Q: The target is arsenate reductase from a Saprospirales bacterium: MNKIFYLSTCDTCKRILKEVQPNESIDLQDIKKLHITAAELDAIHEMVGGSYEDLMNKRARIYKLEGLKEKCLTEDNIKGWILKEYSMLKRPLAIIDGEVFTGNSKVTVADLKAKLSK

The starting binder is a nanobody: EVQLQASGGGLVQAGGSLRLSCAASGRTYSIKPMAWFRQAPGKEREFVTAIGYDGSRTSYTDSVKGRFTISRDNAKNTVYLEMNSLKPEDTAVYYCATQNPGRGGPWDIEESYAYWGQGTQVTVSS

Where do the two meet?

A: The nanobody's CDR1 and CDR2 loops sit against the target's H45 to D54 stretch, where a glycine-rich loop links helical segments. CDR3 lies along the target strand from E99 to T102. Numbering is sequential along each chain, with no antibody scheme. All structures and binding effects here are model predictions, and experiments might show something different.

Q: What does G102V in the binder's CDR3 do?

A: It is predicted to be very harmful. G102 hydrogen-bonds through its backbone to target T102, whereas the valine variant has no reliable placement on the target. A branched side chain may hinder the close approach of the backbones. The starting design remains the parent, the best design so far, on which each trial builds.

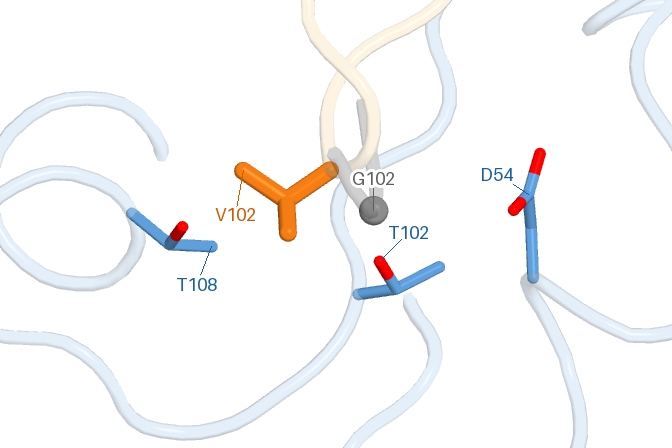
G102V is shown with target D54, T102 and T108, with the old side chain gray, the new one orange and target residues blue. Throughout, dashed lines are the polar contacts of just the one model drawn; the description keeps to bonds found in a majority of the models.

Q: And G105R, further along that loop?

A: The calculation strongly disfavors it, and the parent stays. Binder G105 only grazes target M47, G98 and E99, and with arginine no convincing complex emerges. There is probably too little room for such a long, charged side chain.

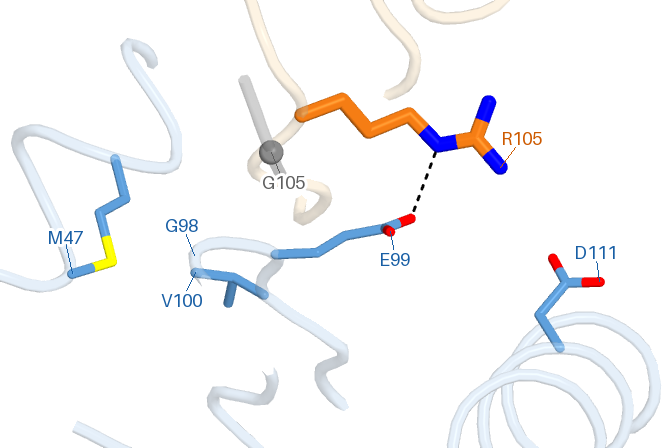
G105R is shown with target M47, G98, E99, V100 and D111.

Q: How does R57G in CDR2 fare?

A: It is predicted to bind far worse and is dropped. Binder R57 donates a hydrogen bond to the backbone of target E46. Glycine has no side chain to do that, and the binding mode becomes uncertain.

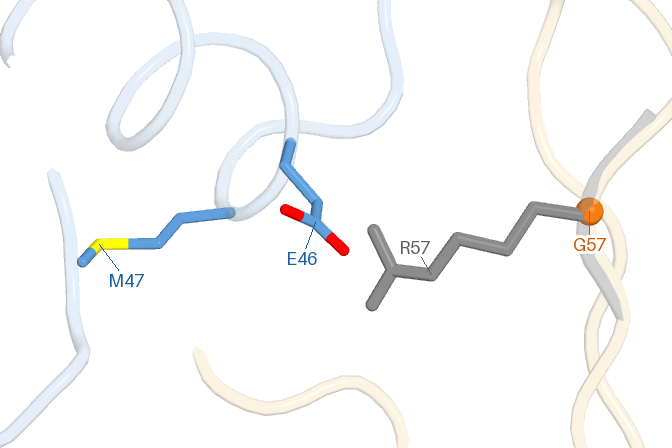
R57G is overlaid on the parent's pose beside target E46 and M47.

Q: What about P33A in CDR1?

A: This substitution is predicted to be harmful, so proline stays. Binder P33 rests against target G49, while the alanine variant cannot be placed with confidence. Alanine may be too small to cover that surface.

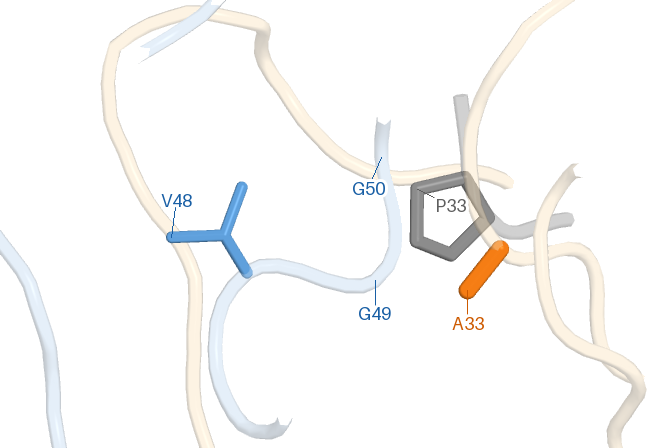
P33A appears with target V48, G49 and G50.

Q: What happens with R57S?

A: It is strongly disfavored by the calculation. No dependable pose replaces the one in which arginine reaches target E46. Serine can form hydrogen bonds but is short, so this trial and R57G suggest that arginine's length or charge matters. R57 is kept.

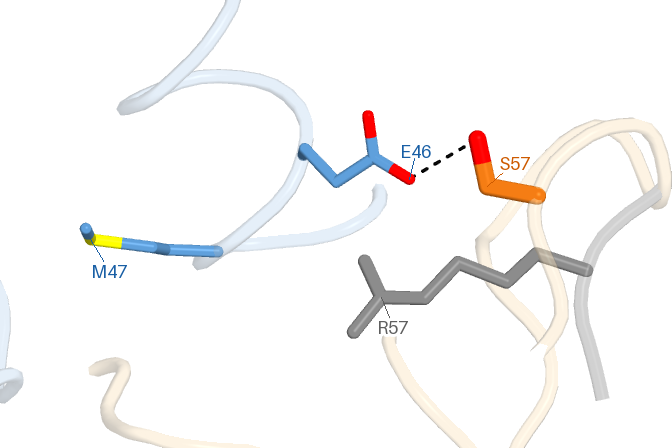
R57S is shown near target E46 and M47.

Q: And Y53V in CDR2?

A: Much worse binding is predicted, and the parent stands. Binder Y53 lies against target H45, G49, G50, S51 and E75, with a hydrogen bond to E75 and another between its backbone and that of G49. Valine has neither the broad ring nor the hydroxyl, which may be why the variant finds no clear pose.

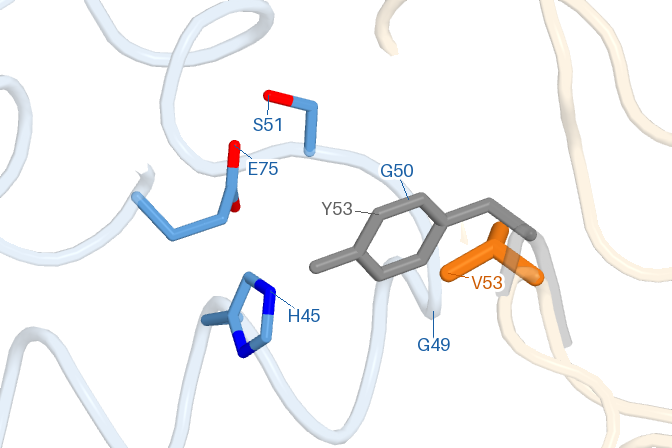
Y53V is shown among target H45, G49, G50, S51 and E75.

Q: What does K32P in CDR1 do?

A: It is predicted to be helpful, and this variant becomes the parent. Lysine lay against target D54 and formed a salt bridge with it, while proline makes no consistent contact. Elsewhere, binder P101 now meets D54, and binder G102 loses its bond to the backbone of target T102. These contacts do not readily explain the gain. Proline may stiffen CDR1 in a useful shape.

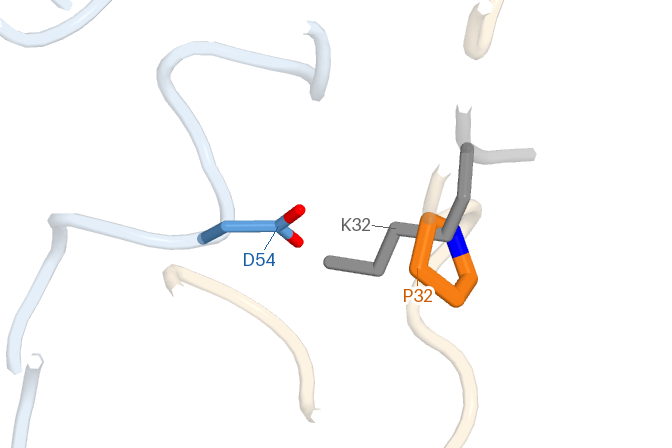
K32P is shown beside target D54.

Q: How does Y53L fare on that parent?

A: The calculation disfavors it heavily, so it is set aside. The parent's tyrosine covers target G49 to S51 and bonds to E75, but the leucine variant has no trustworthy pose. Hydrophobic bulk alone seems insufficient here.

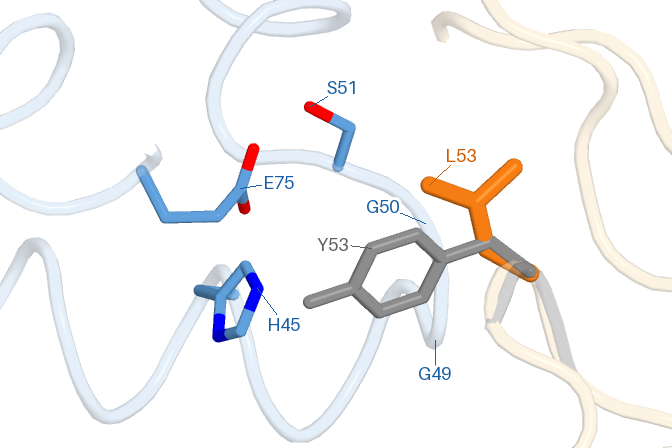
Y53L is overlaid on the parent's pose with target H45, G49, G50, S51 and E75.

Q: And Y53N?

A: It too is predicted to bind far worse. Tyrosine's contacts with the target loop and E75 give way to an uncertain pose. Asparagine is polar but short, and together with valine and leucine it suggests that this spot needs a flat ring carrying a hydroxyl at its tip. Y53 stays.

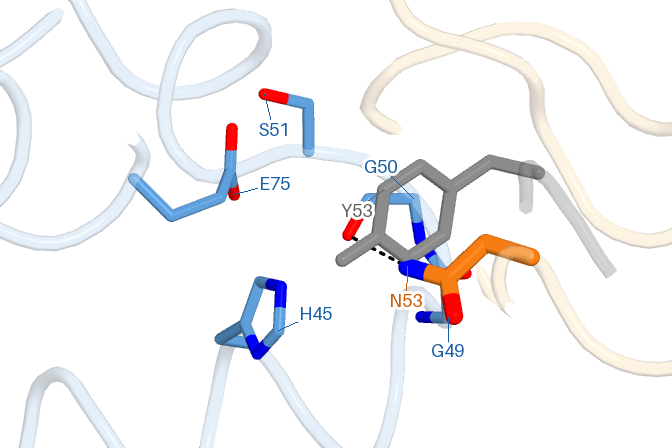
Y53N appears with target H45, G49, G50, S51 and E75.

Q: What about G105A in CDR3?

A: The calculation favors it, and it is carried forward. Like glycine, alanine only brushes target M47 and E99, and binder P101 loses its contact with target D54, so the contacts offer no clear reason. A methyl group may restrain the loop while fitting where arginine could not.

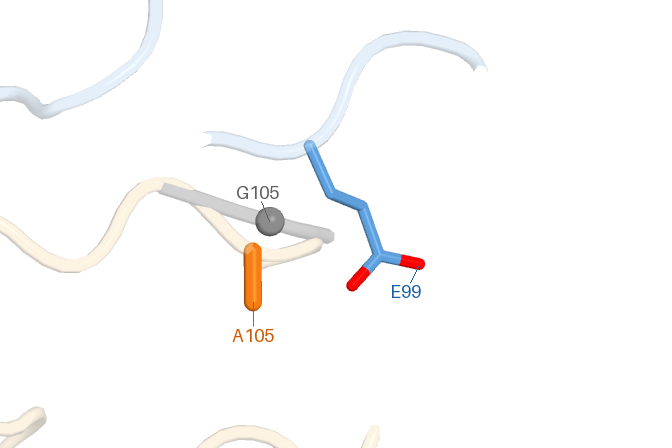
G105A is shown next to target E99.

Q: What comes of P33V?

A: It is predicted to be harmless but no improvement, so the parent is unchanged. Valine sits against target G49 as proline does. Binder P101 regains target D54, while binder Y53 loses its hydrogen bond to target E75. Given the alanine result, this position may need a compact nonpolar group larger than a methyl.

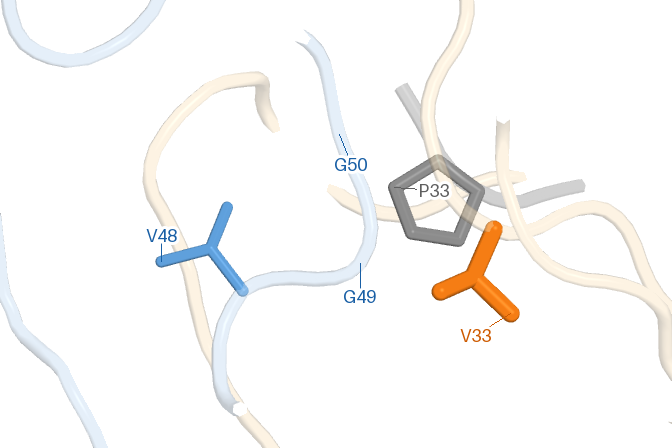
P33V is shown with target V48, G49 and G50.

Q: And S30K in CDR1?

A: Predicted binding is about the same, and serine stays. Its hydrogen bond to target D54 is exchanged for lysine's contact with target S51 and a salt bridge to E53. One polar interaction with this acidic patch appears to be worth about as much as the other.

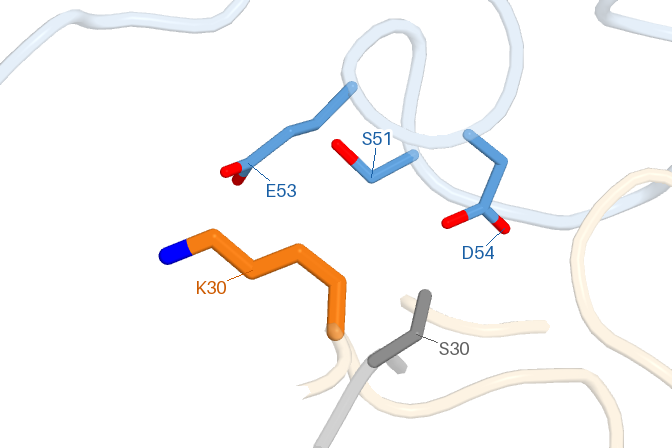
S30K appears with target S51, E53 and D54.

Q: What does P32K, restoring the original lysine, do?

A: The reversal is predicted to be harmful, so P32 is retained. Both residues make only glancing contact with target D54, and the original salt bridge does not return. This fits the idea that proline acts through loop shape.

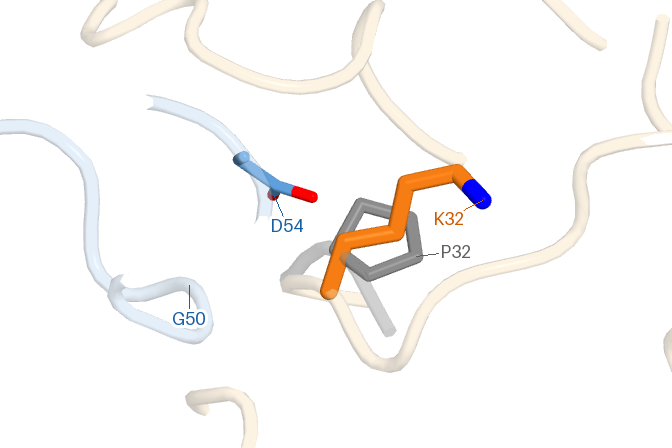
P32K is shown with target G50 and D54.

Q: How about the neighboring substitution I31V?

A: The calculation is indifferent to it, and the parent stands. Isoleucine has no persistent contact with the target, and valine merely skims target G50. Removing a methyl group probably matters little at the fringe of the interface.

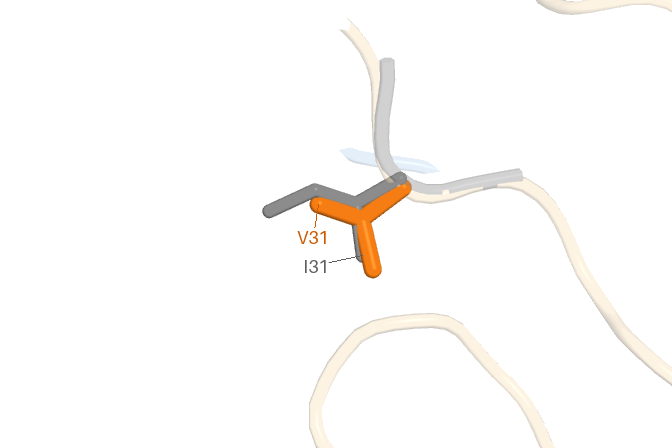
I31V is shown with no target residue close enough to be drawn.

Q: What happens with G52N in CDR2?

A: This variant is predicted to bind better and becomes the parent. Glycine hardly reaches target G49, whereas asparagine settles against it. A target glycine leaves its backbone exposed, and the added side chain plausibly fills the space over it.

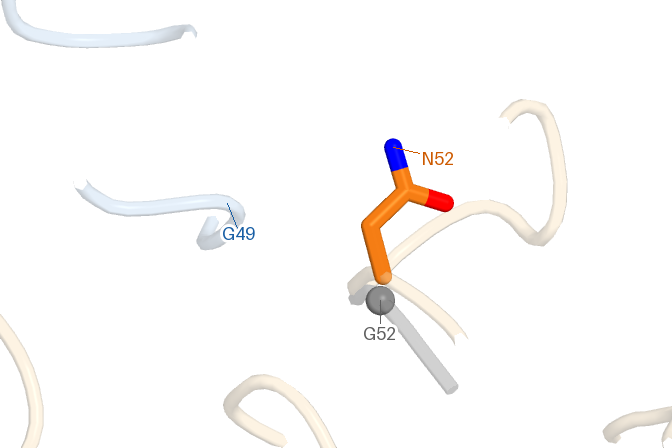
G52N is shown beside target G49.

Q: And G102D in CDR3?

A: It is disfavored by the calculation and is not kept. Aspartate retains glycine's hydrogen bond to target T102, adds one between the backbones, and forms a salt bridge with target K90. Binder A105 also replaces P106 against target E99. The added bonds leave the decline unexplained. Since valine also fared poorly, this position may need glycine's small size or backbone freedom.

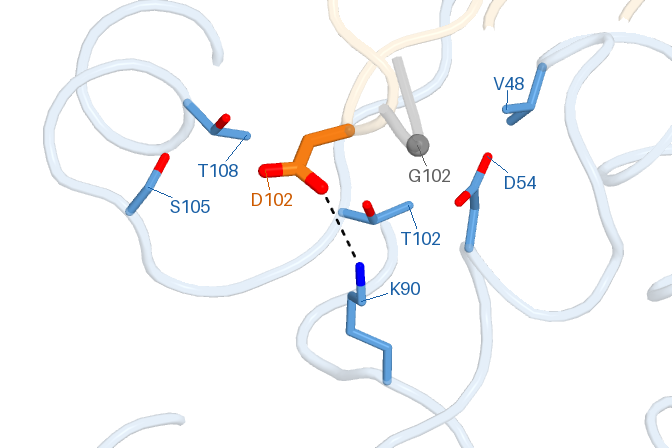
G102D appears with target V48, D54, K90, T102, S105 and T108.

Q: Which design comes out best overall?

A: The one carrying K32P, G52N and G105A, which is predicted to bind far better than the start and has a confidently modelled interface. Its sequence is: EVQLQASGGGLVQAGGSLRLSCAASGRTYSIPPMAWFRQAPGKEREFVTAINYDGSRTSYTDSVKGRFTISRDNAKNTVYLEMNSLKPEDTAVYYCATQNPGRGAPWDIEESYAYWGQGTQVTVSS

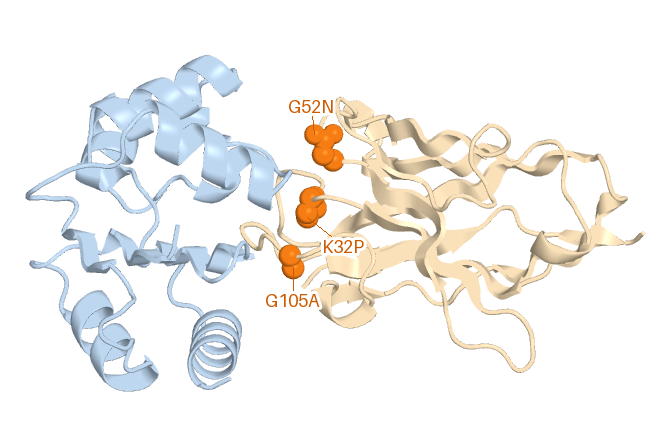
The whole final complex is shown with the target pale blue, the binder pale orange and the side chains from K32P, G52N and G105A as orange spheres.

Q: What does this target want from a binder?

A: The predictions favor close coverage of the target loop around G49. On the binder, that means tyrosine at 53, reaching target E75, with asparagine at 52 and proline or valine at 33. They also favor arginine at 57, which in the final design meets both the backbone and the acidic side chain of target E46.

Along the target strand, they favor glycine at binder position 102 and alanine at 105. Binder R103 pairs with target E99 and lies against F101, and binder G104 bonds to the backbone of target V100, though no trial varies either position. In CDR1, proline is preferred to lysine at 32, while 30 accepts serine or lysine and 31 isoleucine or valine.

The predictions argue against losing the ring at 53, shortening 57, shrinking 33 to alanine, adding a side chain at 102 or placing a large one at 105. An extra salt bridge does not by itself signal better predicted binding, and fit and loop shape appear to count for more.